# Side-chain replacements in a minibinder against a DUF6922 protein

The target is a bacterial DUF6922 domain-containing protein.

Target sequence: MEFNKNLFWDVQVETLDLEKHARFIIERVVSRGNRQDWQLLKRVYGKERIRDEAVRIRSLDKKTVSFLSVYLGLEKAEFRCCS

Starting binder sequence: NKQIEEFLEDLLVDPFFIFRYLMQQKLKKKKKHKKEKEKIYQKILNILDRILDIIRVEIKKLRKEKKQN

Modelled complex:
Amino acid sequence: MEFNKNLFWDVQVETLDLEKHARFIIERVVSRGNRQDWQLLKRVYGKERIRDEAVRIRSLDKKTVSFLSVYLGLEKAEFRCCS
Amino acid sequence: NKQIEEFLEDLLVDPFFIFRYLMQQKLKKKKKHKKEKEKIYQKILNILDRILDIIRVEIKKLRKEKKQN
Repeated sequence: MEFNKNLFWDVQVETLDLEKHARFIIERVVSRGNRQDWQLLKRVYGKERIRDEAVRIRSLDKKTVSFLSVYLGLEKAEFRCCS
Repeated sequence: NKQIEEFLEDLLVDPFFIFRYLMQQKLKKKKKHKKEKEKIYQKILNILDRILDIIRVEIKKLRKEKKQN
């Protein structure tokens, strides 16, 4: 897995599964990742999967929600973190 | 047009991640350095915030025009 390992300081990175833990990985990248992590995220999951998982994340900061809502073409009310 | 929308969406990316990077650096330096450097970081963050807002407004305008056509 090529994501920045610093994003996963609290888990054993070798136990992360791209499918099983997709929402967790997406949350860490959008909340704490850099541009390169974001580009890799898009290559790994695609825009539609990111959209589907992002709305189900329980906690996102306001600036991240603003970015994701505009980038993904969603209303802020569609996010679990904000409803 | 879809190509223009995708271009604007991509323009949103760099200012957002640069903002995050600088915010992280501001927080680290707050523990080590004092008020003058915080003012400089805050000014840069405000500029990035404004750039992000301009891009968001243009994307929303484009999407609104698309729905009306």

None of these binders has been made or assayed, so all structures and binding effects are computed predictions.

## 1. D14Y and F16T

The first candidate carries D14Y and F16T, and its predicted binding is far weaker than that of the starting design. In the binder's first helix, Asp14 originally forms a salt bridge with target Arg35, and Phe16 lies against target Lys63, Thr64 and Phe67. The candidate cannot be placed reliably on the target. Losing either the charge or the large ring could be responsible, and the starting design remains the current lead.

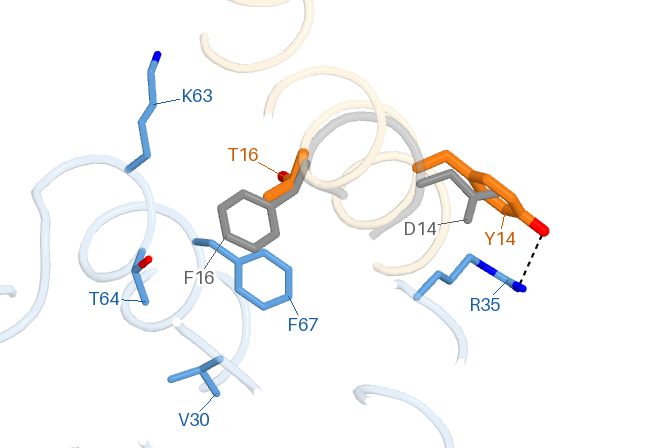
D14Y and F16T near target Arg35, Lys63, Thr64 and Phe67, with old side chains in gray, new ones in orange and target residues in blue. These views use one predicted model apiece and draw its polar contacts as dashes; the text counts only contacts that most of the models share.

## 2. R56I and K60V

Once R56I and K60V are in place, the binder is predicted to bind more loosely. Both sit in its second helix. Ile56 rests against target Val70, as the arginine does, while Val60 loses the lysine's marginal contact with that residue. Elsewhere, binder Phe17 gains contact with target Phe67, and binder Leu12 loses target Tyr71. These small shifts do not clearly explain the decline, and neither replacement is kept.

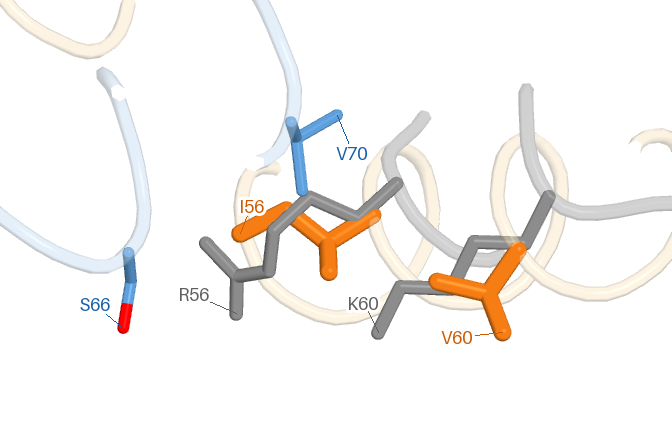
R56I and K60V beside target Ser66 and Val70.

## 3. L12M and D49A

The binder is altered by L12M and D49A, and its modelled grip is thereby greatly loosened. In the current lead, Leu12 of the first helix meets a hydrophobic patch of target Phe67, Val70 and Tyr71, while Asp49 of the second pairs with target Lys63. Alanine cannot form that salt bridge, and flexible methionine may fit the patch less well. No dependable bound structure emerges to support either explanation, and the pair is dropped.

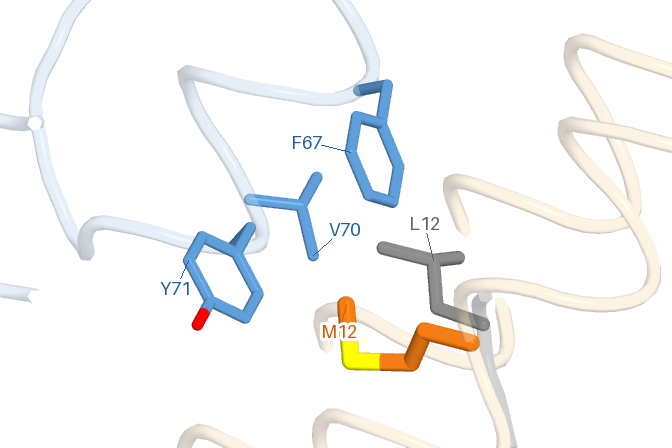
L12M with target Phe67, Val70 and Tyr71.

## 4. F17E and F19A

Owing to F17E and F19A, the predicted complex weakens sharply. In the current lead's first helix, Phe17 covers target Gly33, Asn34, Arg35 and Trp38, and Phe19 touches target Lys63. The candidate's placement is uncertain, but a carboxylate is probably costly to bury beside the tryptophan, and alanine offers little surface in place of a ring. The current lead stands.

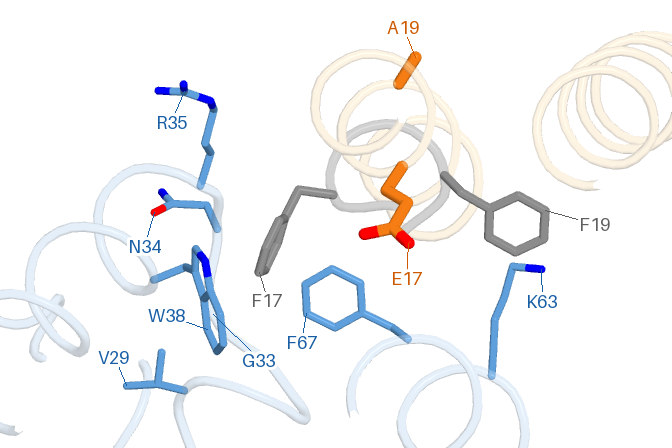
F17E and F19A, overlaid on the earlier design's pose, near target Arg35, Trp38 and Lys63.

## 5. D14E, F16I and K60I

This candidate combines D14E, F16I and K60I, and its computed binding is much weaker than that of the current lead. Its contacts cannot be assigned with confidence. Glutamate keeps the charge facing target Arg35 but lengthens the side chain, while isoleucine removes the ring next to target Phe67, so preserving charge and hydrophobicity may not be enough. Binder Lys60 only grazes target Val70 and has little contact to lose. The set is discarded.

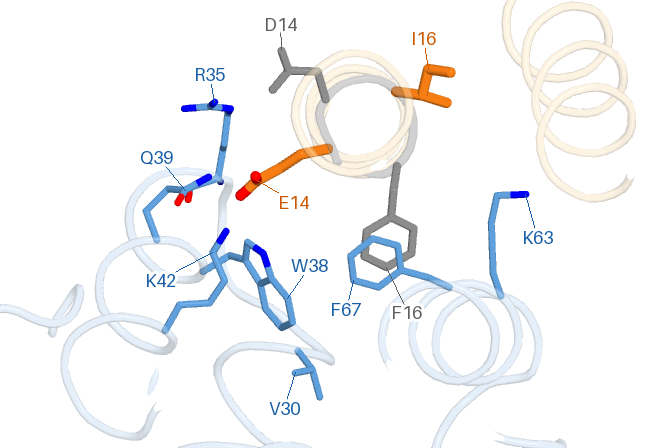
D14E and F16I, superimposed on the earlier design's pose, near target Arg35, Lys63 and Phe67.

## 6. L12I and F17R

With L12I and F17R introduced, the binder is expected to bind far more loosely. Isoleucine shifts the branch point of the side chain facing target Phe67, Val70 and Tyr71. Arginine brings a positive charge to where binder Phe17 lies against target Arg35. Poor fit and repulsion are both plausible, although no trustworthy arrangement is obtained. Neither replacement is retained.

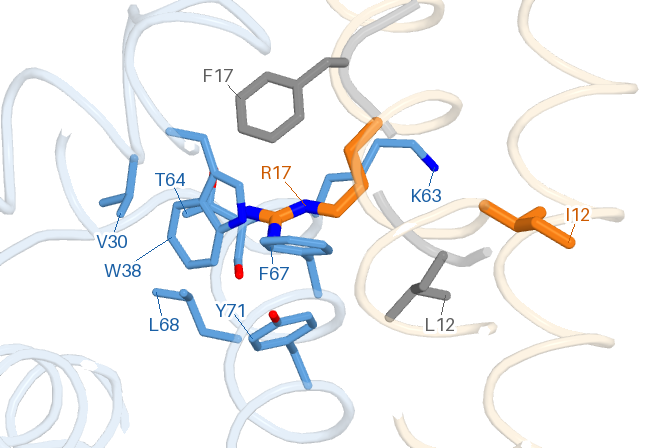
L12I and F17R, laid over the earlier design's pose, with target Trp38, Phe67 and Tyr71.

## 7. D14T and F16Y

The binder receives D14T and F16Y, and its predicted grip is thereby tightened. Binder Thr14 hydrogen-bonds to target Arg35 in place of the salt bridge. Binder Tyr16 keeps a ring against target Thr64 and Phe67 and adds hydrogen bonds to Thr64 and the Val30 backbone. Nearby, binder Arg20 gives up target Arg32 and the Val30 and Gly33 backbones for a salt bridge with Asp61, and binder Phe17 gains contact with target Val30.

Tyrosine probably suits this site because it reaches polar groups while preserving aromatic packing, though its effect is not separated from that of the threonine. This candidate becomes the current lead.

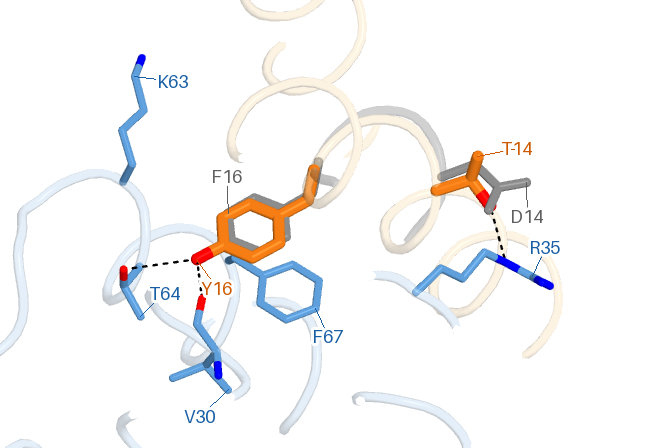
D14T and F16Y with target Val30, Arg35, Thr64 and Phe67.

## 8. E9A and R20E

As a result of E9A and R20E, the modelled complex weakens greatly. In the current lead's first helix, Glu9 pairs with target Lys47 and touches Tyr71, while Arg20 pairs with target Asp61 and hydrogen-bonds to Thr64 and the Ser31 backbone. The candidate has no well-defined binding mode. Neither salt bridge is possible with the new side chains, and binder Glu20 may repel target Asp61. The current lead is unchanged.

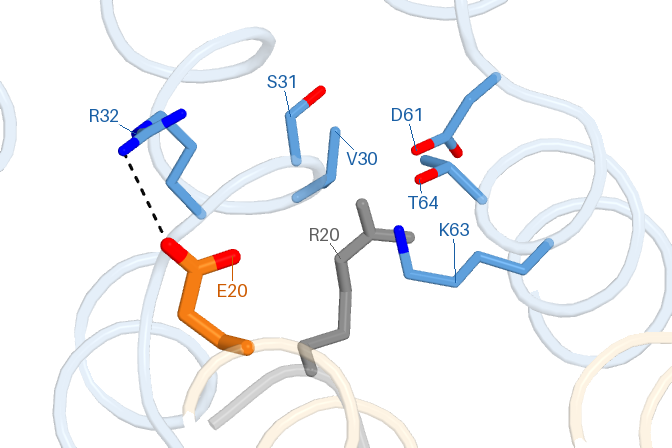
R20E near target Ser31, Asp61 and Thr64.

## 9. Y16M, R56H and R63H

The candidate assessed here has Y16M, R56H and R63H, and its predicted binding falls far below that of the current lead. Methionine lacks the ring and hydroxyl with which binder Tyr16 engages the target. In the second helix, Arg56 lies along target Ser66 and Val70, and binder Arg63 hydrogen-bonds to the Val70 backbone. The shorter histidines may not reach these partners, but the new geometry is unresolved. The replacements are set aside.

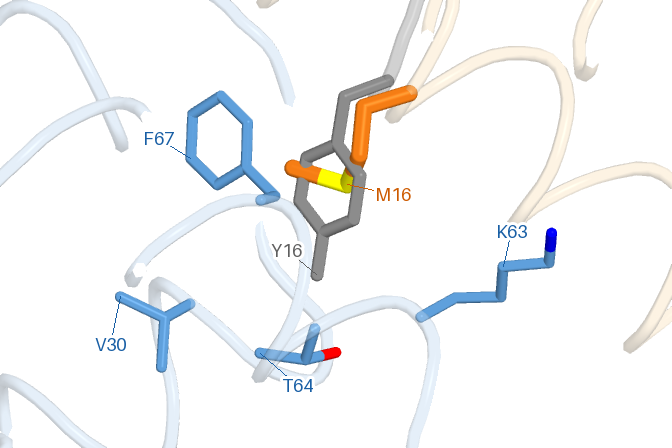
Y16M with target Val30, Lys63, Thr64 and Phe67.

## 10. L12F, D49G and I59K

Once L12F, D49G and I59K are made, the binder is predicted to hold the target much more loosely. No reliable complex is obtained, and each replacement has a possible cost. Phenylalanine may crowd target Phe67, Val70 and Tyr71. Glycine removes the charge paired with target Lys63 and tends to destabilize helices, while lysine puts a charge where binder Ile59 meets the nonpolar target Val70. None is carried forward.

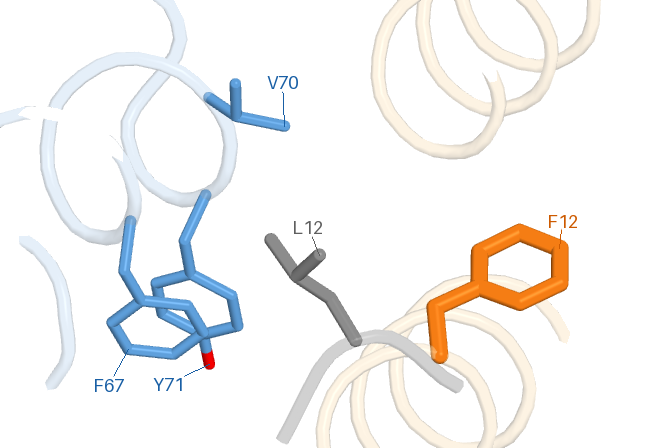
L12F beside target Phe67, Val70 and Tyr71.

## 11. V13I and R63Y

The binder is modified by V13I and R63Y, and its computed grip slackens severely. In the current lead, Val13 of the first helix sits among target Trp38, Phe67 and Tyr71, where even an extra carbon may be hard to accommodate. Tyrosine at binder position 63 may also fail to reproduce the hydrogen bond to the target Val70 backbone. The candidate's own contacts are uncertain, and it is not retained.

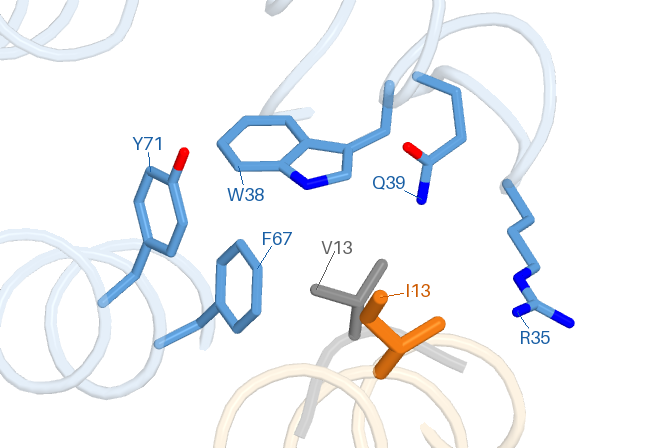
V13I among target Trp38, Phe67 and Tyr71.

## 12. Y16R and F19P

Owing to Y16R and F19P, the complex is expected to weaken drastically. Arginine replaces the ring that lies against target Thr64 and Phe67 with a positive charge near target Lys63. Proline removes the ring touching that lysine and, lacking a backbone amide hydrogen, probably distorts the binder's first helix. The prediction settles on no clear placement, and the current lead stays.

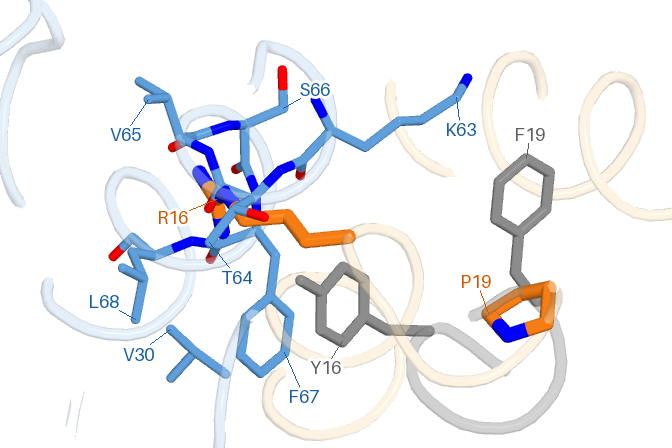
Y16R and F19P, overlaid on the earlier design's pose, near target Lys63, Thr64 and Phe67.

## 13. R20K, K37E and R63V

This candidate bears R20K, K37E and R63V, and its modelled binding is far weaker than that of the current lead. Lysine preserves the charge facing target Asp61, and binder Lys37, in the second helix, has no persistent target contact to lose. Valine, however, has no side-chain donor for the target Val70 backbone. That makes R63V a plausible cause, though it is not isolated and the bound structure is unreliable. The set is dropped.

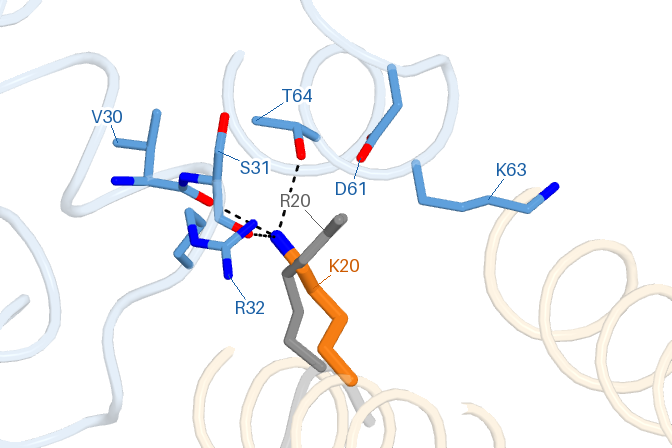
R20K near target Ser31, Arg32, Asp61 and Thr64.

## 14. V13L and T14D

With V13L and T14D in place, the binder is predicted to bind far more loosely. Binder Leu13 touches target Arg35 and Phe67 but loses the valine's contacts with Trp38 and Tyr71. Binder Asp14 restores the salt bridge to target Arg35. Meanwhile, binder Arg20 leaves target Asp61 for the Val30 and Gly33 backbones, and binder Phe17 loses contact with Val30 and Gly33.

Because the starting design accommodates aspartate, a poor fit of leucine among the aromatic rings seems the likelier cause, although the reversion may contribute. Neither replacement is kept.

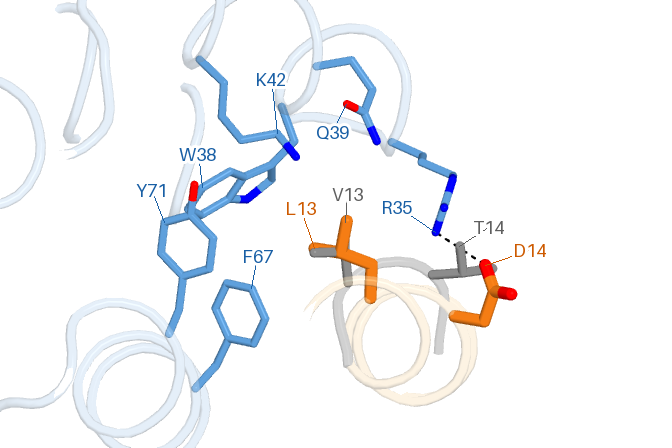
V13L and T14D with target Arg35, Trp38, Phe67 and Tyr71.

## 15. E9Y and F19T

The binder is altered by E9Y and F19T, and its predicted hold is thereby greatly loosened. Tyrosine cannot replace the salt bridge from binder Glu9 to target Lys47. Threonine offers target Lys63 less surface than binder Phe19 does, and is less favorable in a helix. These explanations are tentative because the candidate cannot be positioned with confidence. The current lead stands.

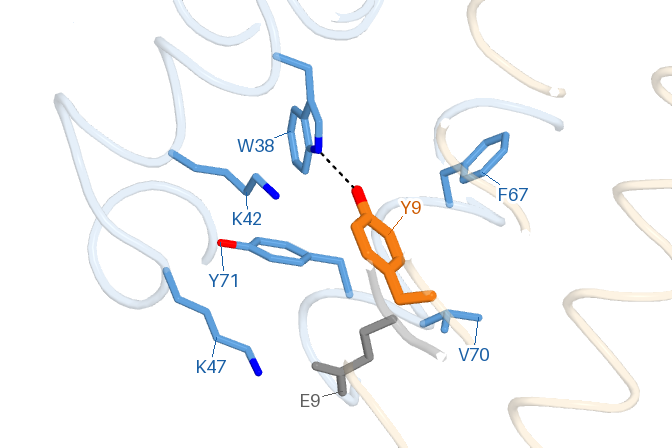
E9Y near target Lys42, Lys47 and Tyr71.

## 16. K43R and R56M

Through K43R and R56M, the computed complex strengthens. Binder position 43, in the second helix, makes no lasting target contact with either side chain. Binder Met56 lies against target Ser66 and Val70, as the arginine does, and binder Tyr16 gains contact with target Lys63.

Methionine's long, unbranched, uncharged chain may suit this surface. Hydrophobicity alone seems insufficient, given the decline with isoleucine in candidate 2, although neither candidate isolates position 56. Both replacements enter the current lead.

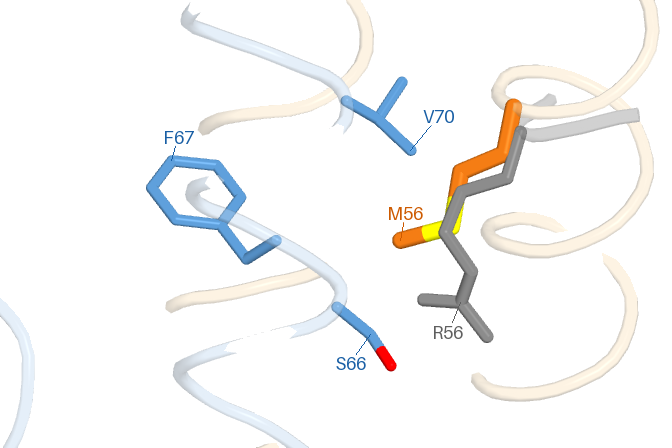
R56M beside target Ser66, Phe67 and Val70.

## 17. R20K, K29S and K60I

The candidate assessed here carries R20K, K29S and K60I, and its predicted binding is stronger than that of the current lead. Binder Lys20 keeps the salt bridge to target Asp61, the hydrogen bond to Thr64 and the contact with Ser31, but loses the bond to the Ser31 backbone. Position 29 in the binder's first helix has no stable target contact before or after, and Ile60, like the lysine it replaces, only brushes target Val70.

The contacts do not explain the gain. The result does suggest that R20K and K60I are not in themselves responsible for the losses in candidates 13 and 5. This candidate becomes the current lead.

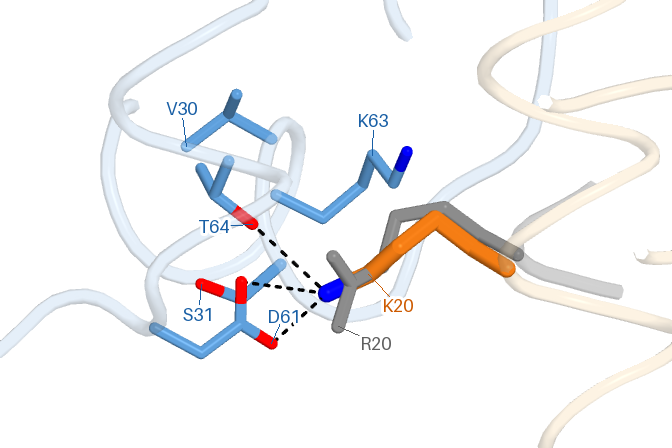
R20K with target Val30, Ser31, Asp61 and Thr64.

## 18. E9K and D10S

Once E9K and D10S are introduced, the binder is expected to bind much more loosely. Binder Lys9 still touches target Tyr71 and adds a hydrogen bond to its backbone, but now faces target Lys47 with a like charge. Next to it, Ser10 loses the aspartate's salt bridge with target Lys42 and finds no steady partner. Binder Phe17 also loses target Val30, and binder Arg63 loses both a hydrogen bond to the target Tyr71 backbone and its proximity to Lys47. The loss of charge pairing probably dominates, and the replacements are discarded.

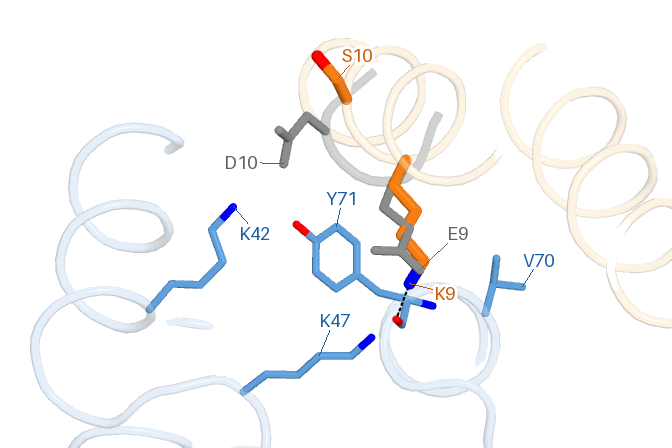
E9K and D10S near target Lys42, Lys47 and Tyr71.

## The final design and what the target favors

Candidate 17 is the best design overall, with far stronger predicted binding than the start and a confidently modelled interface. It carries D14T, F16Y, R20K, K29S, K43R, R56M and K60I.

Final binder sequence: NKQIEEFLEDLLVTPYFIFKYLMQQKLKSKKKHKKEKEKIYQRILNILDRILDIIMVEIIKLRKEKKQN

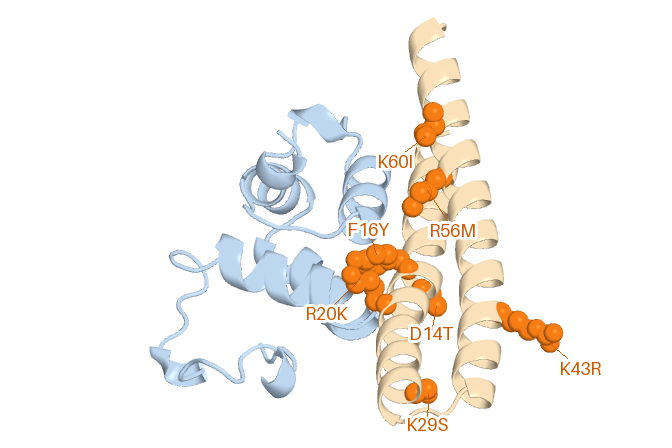
The whole final complex, with the target in pale blue, the binder in pale orange and side chains that differ from the start as orange spheres.

The predictions favor a first helix with a closely fitted nonpolar center. Binder Leu12 meets target Phe67 and Val70, the small binder Val13 fits among target Trp38, Phe67 and Tyr71, and binder Phe17 covers the target surface formed by Val30, Gly33, Asn34, Arg35 and Trp38. At binder position 16 they favor tyrosine, which combines ring packing with hydrogen bonds to target Val30 and Thr64. It is accompanied by threonine at 14, which bonds to target Arg35, and phenylalanine at 19, against target Lys63.

Around this center, the predictions favor complementary charges: acidic residues at binder positions 9, 10 and 49 for target Lys47, Lys42 and Lys63, respectively, and a basic residue at 20 for target Asp61. The second helix covers target Val70 with nonpolar Met56 and Ile59, while binder Arg63 donates hydrogen bonds to the target backbone at Val70 and Tyr71.

Because every candidate combines replacements, preferences at single positions remain inferences. Taken together, the predictions disfavor removing the rings at binder positions 16, 17 and 19, reshaping Leu12, enlarging Val13, replacing Arg63, neutralizing or reversing the charges at 9, 10, 20 and 49, and placing proline or glycine in the contacting helices.